# Side-chain preferences at the interface of a minibinder and a flavin reductase-like protein

The starting design is a 64-residue minibinder that lays a long loop and its third helix against a flavin reductase-like domain-containing protein from Pseudobutyrivibrio.

Target sequence: MHTFQPYPIDMLEWNPIQKVADEGIAIVAEADGVVNAMSSHNGGVGHMWGKNVVYGFLRNTRYTKELLDRSEYFSACFFDMNDKNNVQLMKVLDQLSGRNEDKLKLCHVNIEHALNAPYIDEANFIILCRKIAAVPMTENTILDEKILTENYTAKHLDDFHTMYIGEILDIRAR

Starting binder sequence: SLDELLALDDPQELKDYLQENFEPEDMSSADLSEDVGVDSPPGRRIVAAAREIKADVAELRARQ

Modelled complex:
């Protein structure tokens, strides 16, 4: 079992688009002593305001969003998807609400902290972030009508995503 | 509750449970909110997803 080691950003060797699209990203947030996580195939990394950043996307209805709105720090976690336990974890994080279930305990994962950010210890690559912006999407900001109708319907007008921009404090891998 | 999920076998009850209790990012919110029959293509996808989640929960609870 390897410990997490710092991972300099100039050594990044994976395609961030395909990593999010194919493997997925887990956002881990904590507020008021409660930790929750959600996963999705939405996300990215970039550079803005002179900072290396994570772009994280949470639907407005997700419990993790409520926690993230009240917190200063979060993490983006990635997992070895060749491990069936991690595939199962990411499905549960995607599908179950943490509002009524302790899905992290259900999945037998451990929460650790580094640089004030919570993360899932079973990840193999983590990005520790300070939340620096939150940008809600609306029907007026979704310009492609097909994207709007396929992902956000009249019955789900409150289910748009909010984009969270996180300053990367450190990247660690094992 | 997850105890309730684990007790359900009927396709309509599984569909109703998932539509009321799950927040899947990867499944379209339209599919989850649609008033669709259990035998329709979207309804069958919802039932299949609920069965997969039920199996995952059962396995996770049995794990030491």
């Amino acid at each position: 079992m390897h410990t997490f080691q710092p991972y300099p950003i100039d050594m990044l060797e994976w395609n961030p688009i395909q990593k999010v699209a194919d493997e997925g990203i887990a956002i881990v947030a904590e507020a008021d002593g409660v930790v929750n996580a959600m996963s999705s195939h939405n996300g990215g990394v970039g550079h803005m305001w002179g900072k290396n950043v994570v772009y994280g996307f949470l639907r407005n209805t997700r419990y993790t969003k409520e926690l993230l709105d009240r917190s200063e720090y979060f993490s983006a976690c990635f997992f070895d998807m060749n491990d069936k336990n991690n595939v199962q974890l990411m499905k549960v994080l995607d599908q179950l609400s943490g509002r009524n279930e302790d899905k992290l305990k259900l999945c037998h994962v451990n929460i650790e902290h580094a640089l004030n950010a919570p993360y899932i210890d079973e990840a193999n690559f983590i990005i520790l972030c300070r939340k620096i912006a939150a940008v809600p999407m609306t029907e007026n900001t979704i310009l492609d009508e097909k994207i709007l109708t396929e992902n956000y319907t009249a019955k789900h007008l409150d289910d748009f995503h909010t984009m969270y921009i996180g300053e990367i404090l450190d990247i660690r891998a094992r | 509750s997850l105890d309730e999920l684990l007790a359900l076998d009927d396709p309509q009850e599984l569909k109703d449970y998932l539509q009321e209790n799950f927040e899947p990012e990867d499944m379209s919110s339209a599919d989850l909110s649609e008033d669709v029959g259990v035998d329709s293509p979207p309804g069958r996808r919802i039932v299949a997803a609920a069965r997969e989640i039920k199996a995952d929960v059962a396995e996770l609870r049995a794990r030491q």

In the binder's loop, Glu23 and Glu25 pair with target arginines, and Ser29 rests on target His156. The third helix runs along target Gln88, Lys91 and Gln95 and ends near target His108. All structures and changes in binding described here are computed, not measured.

Each variant is built on the working design, the best one so far. Mutations are always in the binder, and residues numbered above 64 always belong to the target.

## The first two helices and the acidic loop

The first variant is Leu2→Asn/Leu18→Tyr. Leu2 lies against target Leu96 and Glu101, while Leu18 has no stable partner. Predicted binding improves, and this becomes the working design. Asn2 hydrogen-bonds to Glu101 and Tyr18 to Gln95, and binder Arg61 gains a salt bridge with Glu101. Either mutation may help by giving a polar target side chain a partner.

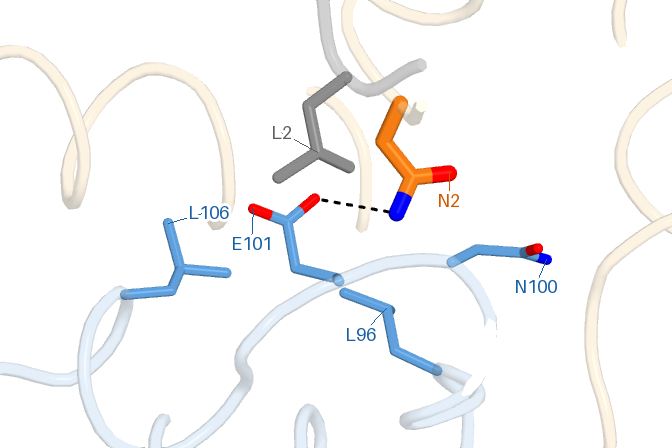
Leu2→Asn, with the old side chain gray, the new one orange, and target Leu96, Asn100, Glu101 and Leu106 blue. Here and below, any dashes link polar atoms that lie close in one sampled model; the text counts only contacts that most of the models share.

Tyr18→Thr/Gln19→Glu replaces the tyrosine bonded to Gln95 and a glutamine whose backbone bonds to Lys155. Under these mutations, modelled binding is worse. Glu19 keeps the backbone bond, but Thr18 makes no lasting contact, probably because it is too short to reach Gln95.

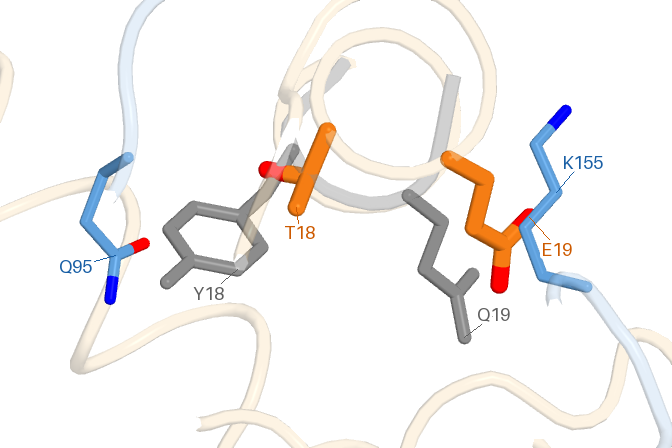
Tyr18→Thr/Gln19→Glu beside target Gln95 and Lys155.

Glu25→Phe/Arg61→His alters two charged residues. Glu25 touches target Ser40, hydrogen-bonds to target Asn42 and His161, and pairs with target Arg59; Arg61 pairs with Glu101. Versus the working design, this variant is predicted to be much the weaker binder. No reliable placement emerges, so its contacts are unknown, although a bulky nonpolar ring plausibly suits the polar site of Glu25 poorly.

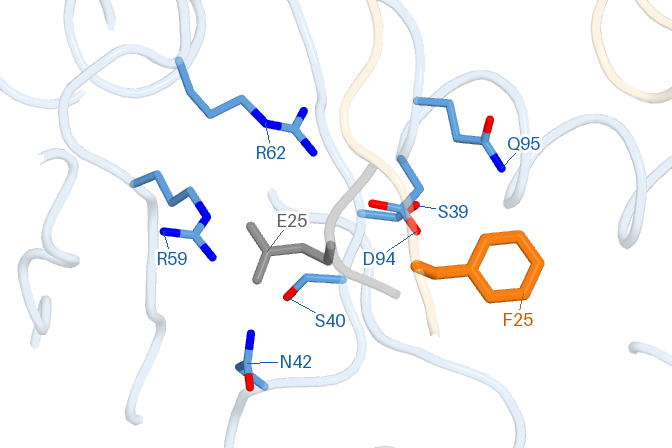
Glu25→Phe among target Ser40, Asn42, Arg59, Arg62 and Asp94.

Phe22→Leu/Glu25→Asp shortens the same glutamate and replaces a ring resting on Gln95 and Leu96. The computed verdict is a gain, and both mutations are carried forward. Asp25 retains the glutamate's partners, while Leu22 stays on Leu96 and adds a backbone hydrogen bond to Lys155. Binder Leu32 also meets His156, so the smaller side chains may let the loop settle more closely.

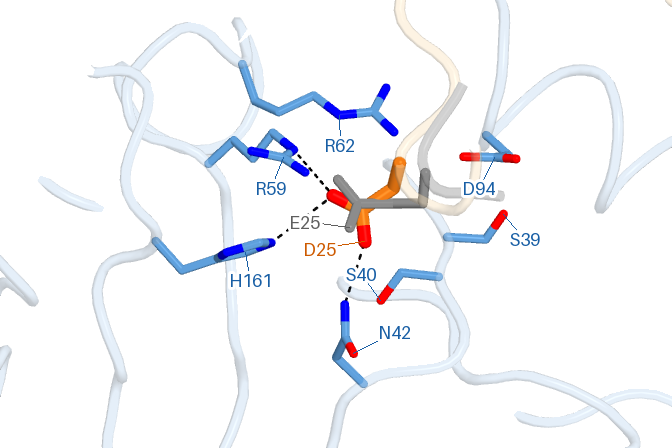
Glu25→Asp with target Ser40, Asn42, Arg59, Asp94 and His161.

## The third helix and the adjoining loop contacts

Leu60→Phe/Arg61→Asn changes the arginine paired with Glu101 and a leucine that sits against Gln88, Leu106 and Cys107, its backbone bonded to His108. In the model, the pair strongly disfavors complex formation. Phe60 leaves Leu106 for Leu89 and Val92, and Asn61 forms no salt bridge. Either the shifted packing or the lost charge could be responsible.

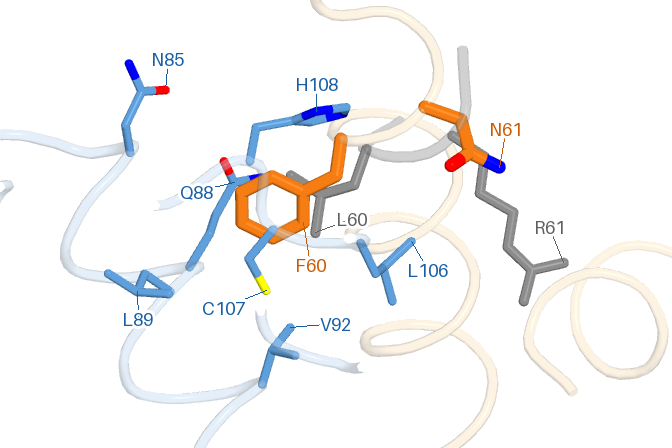
Leu60→Phe/Arg61→Asn near target Gln88, Leu89, Val92, Leu106 and His108.

In Asp26→Gln/Glu59→Trp, the original aspartate hydrogen-bonds to target His41 near the like-charged Asp94, and the glutamate bonds to Gln88. Predicted binding is greatly weakened. Both new residues touch their partners without hydrogen-bonding, and binder Arg63 also loses its bond to Gln88. These losses apparently outweigh any relief of charge repulsion.

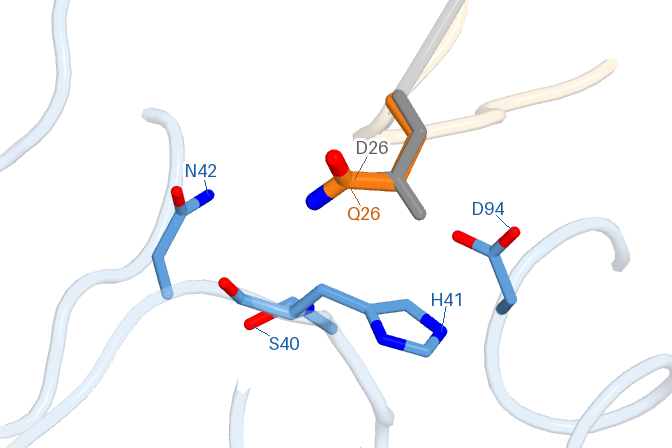
Asp26→Gln beside target Ser40, His41, Asn42 and Asp94.

Glu20→Asp/Ile53→Leu changes a glutamate that grazes Lys155 and an isoleucine seated on Val92. With these substitutions, binding is expected to be worse. Asp20 remains peripheral, whereas Leu53 moves onto Gln95 and Leu96, and binder Leu22 and Glu23 lose contact with Leu96. The differently branched side chain may compete with the loop for that surface.

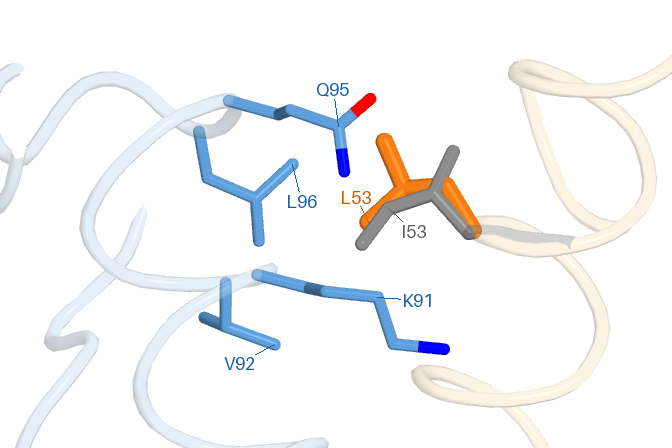
Ile53→Leu with target Lys91, Val92, Gln95 and Leu96.

Ser29→Lys/Arg61→Lys replaces the partner of Glu101 and a serine that hydrogen-bonds to the target backbone at Glu150, Tyr152 and Thr153. Against the working design, the variant is modelled as the weaker binder. Lys29 finds no settled contact, and Lys61 only brushes Leu106. Positive charge alone thus seems insufficient to hold Glu101.

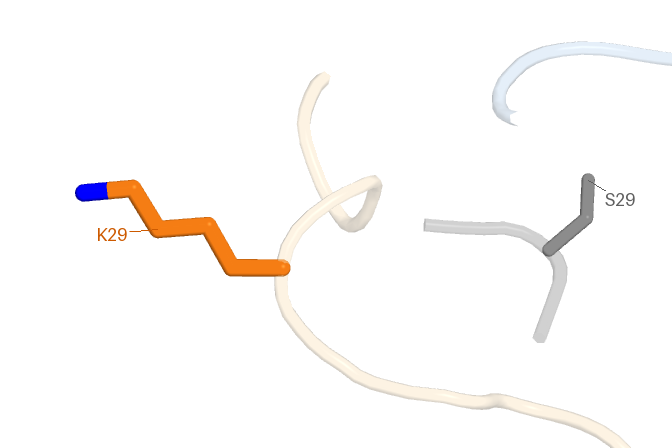
Ser29→Lys, with the old binder laid onto the new pose and no target residue near enough to draw.

Leu60→Arg/Arg63→His alters the leucine on Gln88, Leu106 and Cys107, and an arginine that bonds to Asn85 and Gln88 while leaning on His108. The prediction is a large loss. Arg60 bonds to the Cys107 backbone but leaves Gln88, His63 merely skims His108, and binder Asp56 loses its bonds to Gln88 and Lys91. Disruption of this polar network is the likely cost.

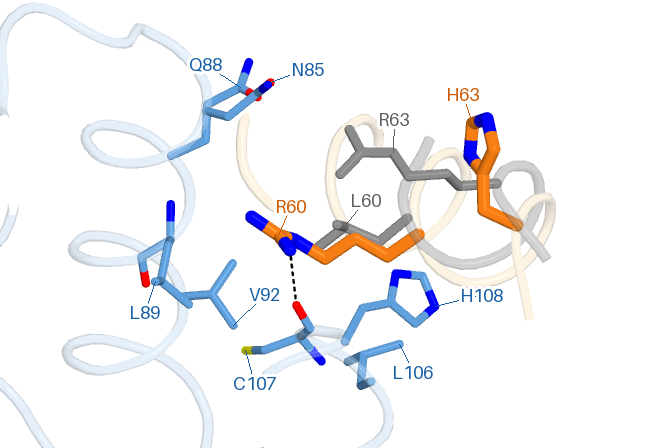
Leu60→Arg/Arg63→His among target Asn85, Gln88, Leu106, Cys107 and His108.

Leu22→Lys/Asp56→Pro replaces the leucine on Leu96 and the aspartate that engages Gln88 and Lys91. The combination is predicted to disfavor complex formation strongly, and it yields no dependable bound arrangement. Proline may distort the third helix, and lysine may be ill suited to a nonpolar contact, but the effects cannot be separated.

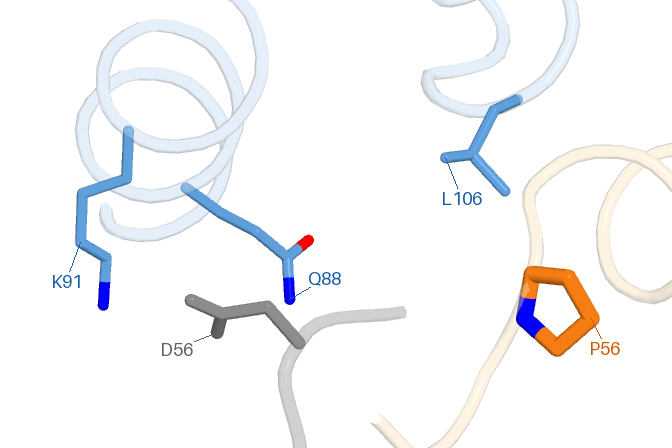
Asp56→Pro, laid onto the earlier design's pose, with target Gln88, Lys91 and Leu106.

Met27→Leu/Arg63→Lys changes a methionine at the edge of His156 and the arginine bridging Asn85 and Gln88. Computed binding is weakened. Leu27 stays marginal, while Lys63 keeps Asn85 and His108 but lets go of Gln88. An amine probably cannot span the partners that arginine's broader guanidinium group reaches.

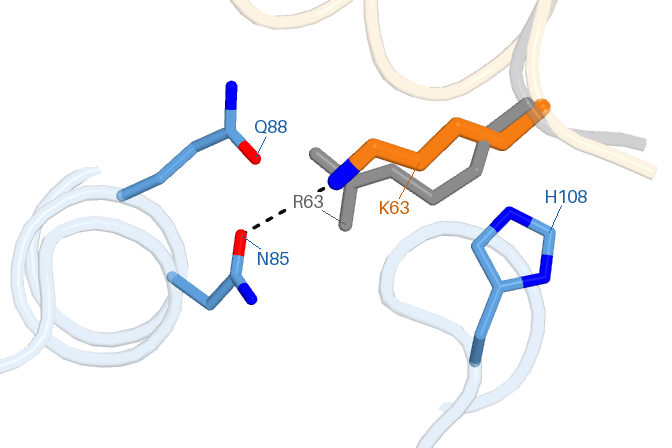
Arg63→Lys beside target Asn85, Gln88 and His108.

## The target loop from Glu150 to Asp159

Ser29→His/Glu59→Arg replaces the serine held against this loop's backbone and the glutamate bonded to Gln88. Under these mutations, predicted binding is far worse. His29 makes extensive contacts, including with target Arg59, Asn151 and Tyr152, yet binder Leu22 loses Lys155 and binder Leu32 loses His156. The binder's new Arg59 scarcely reaches Gln88. The histidine may gain its contacts at its neighbors' expense.

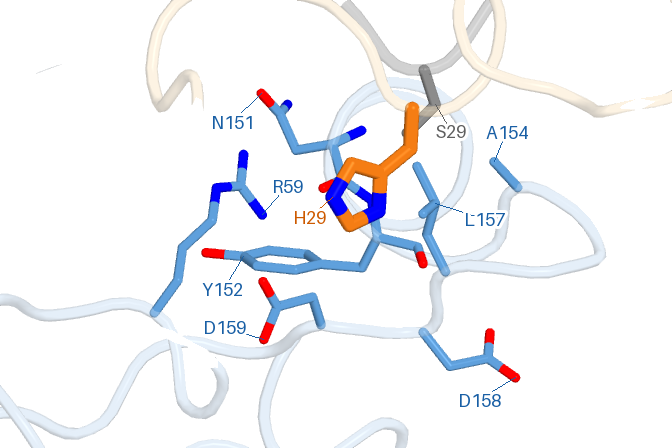
Ser29→His among target Arg59, Asn151, Tyr152, Ala154 and Asp159.

Ser29→Asn/Ser33→Thr enlarges the same serine and another that lightly touches Ala154. Versus the working design, this is expected to be a far weaker binder. Asn29 bonds to Asp159 in place of the target backbone, Thr33 grazes Leu157, and binder Gln19 and Leu22 lose their bonds to Lys155. Even modest bulk at position 29 may unseat the loop.

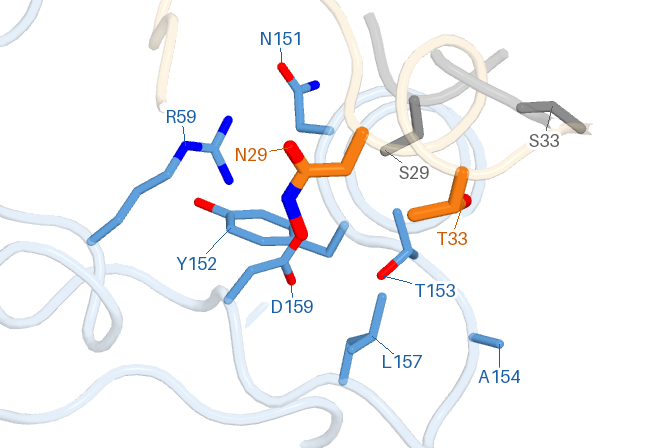
Ser29→Asn/Ser33→Thr with target Tyr152, Thr153, Ala154, Leu157 and Asp159.

In Pro24→Asn/Ser28→Thr, the proline only brushes Asp94, Gln95 and His156, and the serine only Glu150. The modelled verdict is a gain, and the variant becomes the working design. Both new residues remain marginal, so their own contacts do not explain the result. The effect may be indirect: binder Glu23 exchanges its salt bridge with target Arg62 for one with Lys155 and a hydrogen bond to His156.

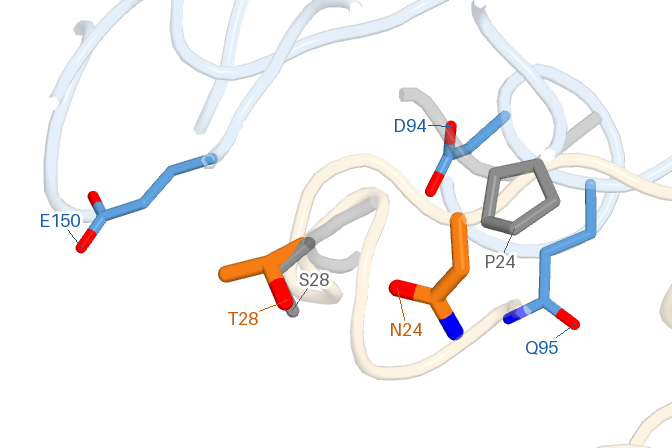
Pro24→Asn/Ser28→Thr near target Asp94, Gln95 and Glu150.

## The surfaces around target Gln95, His108 and Lys155

Glu23→Gln/Leu60→Ile neutralizes that glutamate and reshapes the leucine on Gln88, Leu106 and Cys107. Relative to the working design, the pair is predicted to disfavor complex formation. Gln23 gives up Lys155 and His156 for the backbone of Asp94 and Leu96. Ile60 keeps the packing but not the backbone bond to His108, and binder Arg61 loses its salt bridge. Both sites may contribute.

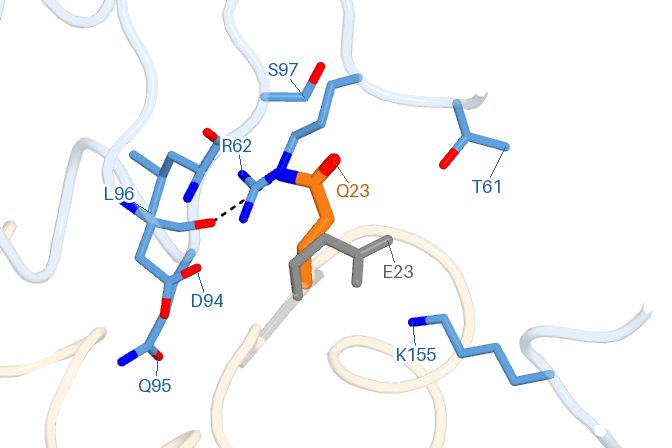
Glu23→Gln with target Arg62, Asp94, Gln95, Leu96 and Lys155.

Leu32→Gln/Arg61→Lys changes a leucine now lying on Lys155 and the arginine paired with Glu101. Modelled binding is weakened. Gln32 still touches Lys155, but binder Glu23 loses its bonds to Lys155 and His156. Lys61 again misses Glu101, suggesting that this pairing needs arginine's reach.

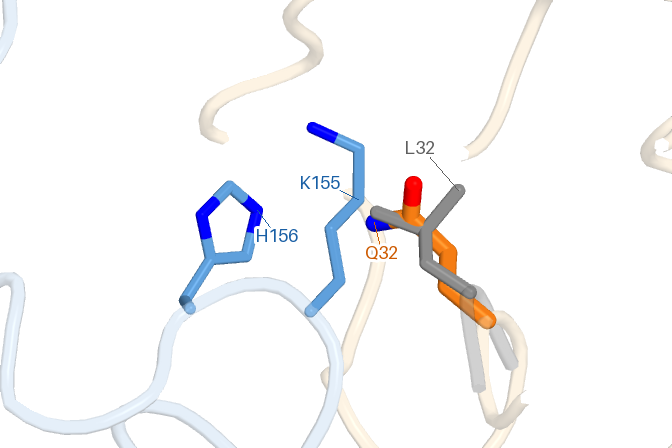
Leu32→Gln beside target Lys155 and His156.

Ser29→Leu/Leu60→Ile replaces a serine now bonded to His156 and the backbone from Glu150 to Thr153, along with the leucine whose backbone bonds to His108. With both mutations, computed binding is far worse. Leu29 retains only the main-chain bond to Glu150, presumably for want of a hydroxyl, and Ile60 again lacks the His108 bond. Binder Leu22 and Glu23 also lose their bonds to Lys155.

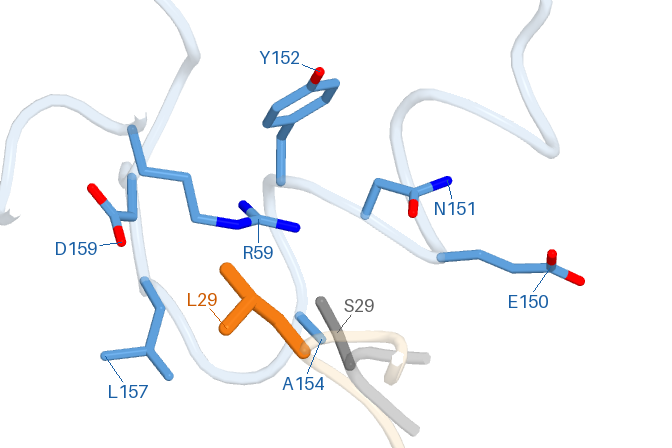
Ser29→Leu among target Arg59, Glu150, Asn151, Tyr152 and Asp159.

Tyr18→Leu/Gln64→Glu changes the tyrosine on Gln95 and a terminal glutamine that skims His108. Against the working design, the variant is predicted to bind much more weakly. Leu18 only grazes Lys155, Glu64 has no stable partner, and binder Glu23 loses its bonds to Lys155 and His156. Binder Asp25 gains salt bridges with target Arg59 and Arg62, apparently without compensating. As with threonine, losing the Gln95 bond is a plausible cause.

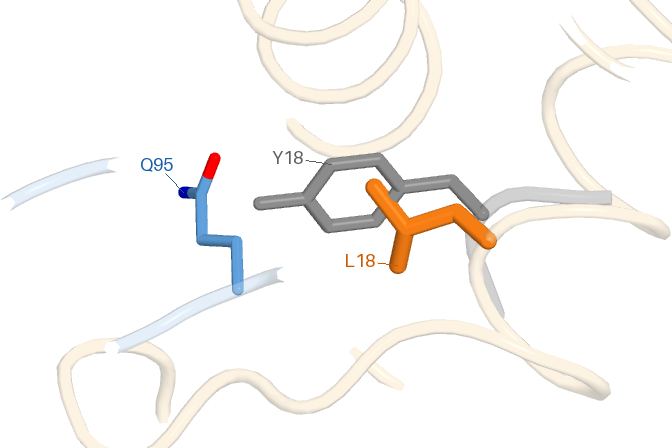
Tyr18→Leu beside target Gln95.

Leu32→Tyr/Leu60→Ile replaces the leucine on Lys155 and the one on Gln88, Leu106 and Cys107. The computed verdict is a loss. Tyr32 covers both Lys155 and His156, but Ile60 lacks the backbone bond to His108, and binder Arg63 slips off that histidine. Isoleucine's branching close to the backbone may disturb the end of the helix.

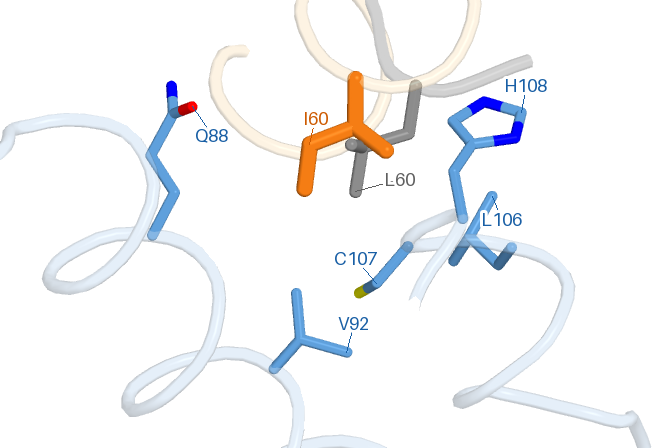
Leu60→Ile with target Gln88, Val92, Leu106, Cys107 and His108.

## The interface as a whole

The best design overall carries Leu2→Asn/Leu18→Tyr/Phe22→Leu/Pro24→Asn/Glu25→Asp/Ser28→Thr. It is predicted to bind far better than the starting design, and its interface is modelled with confidence.

Final binder sequence: SNDELLALDDPQELKDYYQENLENDDMTSADLSEDVGVDSPPGRRIVAAAREIKADVAELRARQ

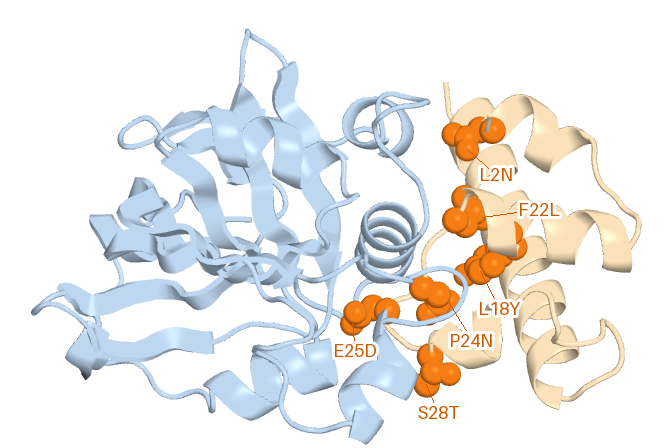
The final complex, with the target pale blue, the binder pale orange and side chains that differ from the start as orange spheres.

Because mutations come in pairs, preferences at single positions remain inferences. In the binder's loop, the predictions favor a small hydroxyl side chain, Ser29, against the target backbone from Glu150 to Thr153. They also favor acidic residues, with Glu23 reaching Lys155 and His156, and Asp25 beside target Ser40, His41 and Asn42. Binder Tyr18 supplies a long hydrogen-bonding side chain for Gln95, while the aliphatic Leu22 and Ile53 together cover target Val92 and Leu96.

Along the third helix and its tail, the favored binder keeps Leu60 on Leu106 and Cys107, and surrounds Gln88 with its own Asp56, Glu59 and Arg63. It offers acidic side chains to Lys91 and meets Glu101 with Arg61, joined by Asn2 from the first helix. The predictions argue against larger residues at position 29, an aromatic ring at 25, proline at 56, and even conservative exchanges such as isoleucine at 60 or lysine at 61 and 63.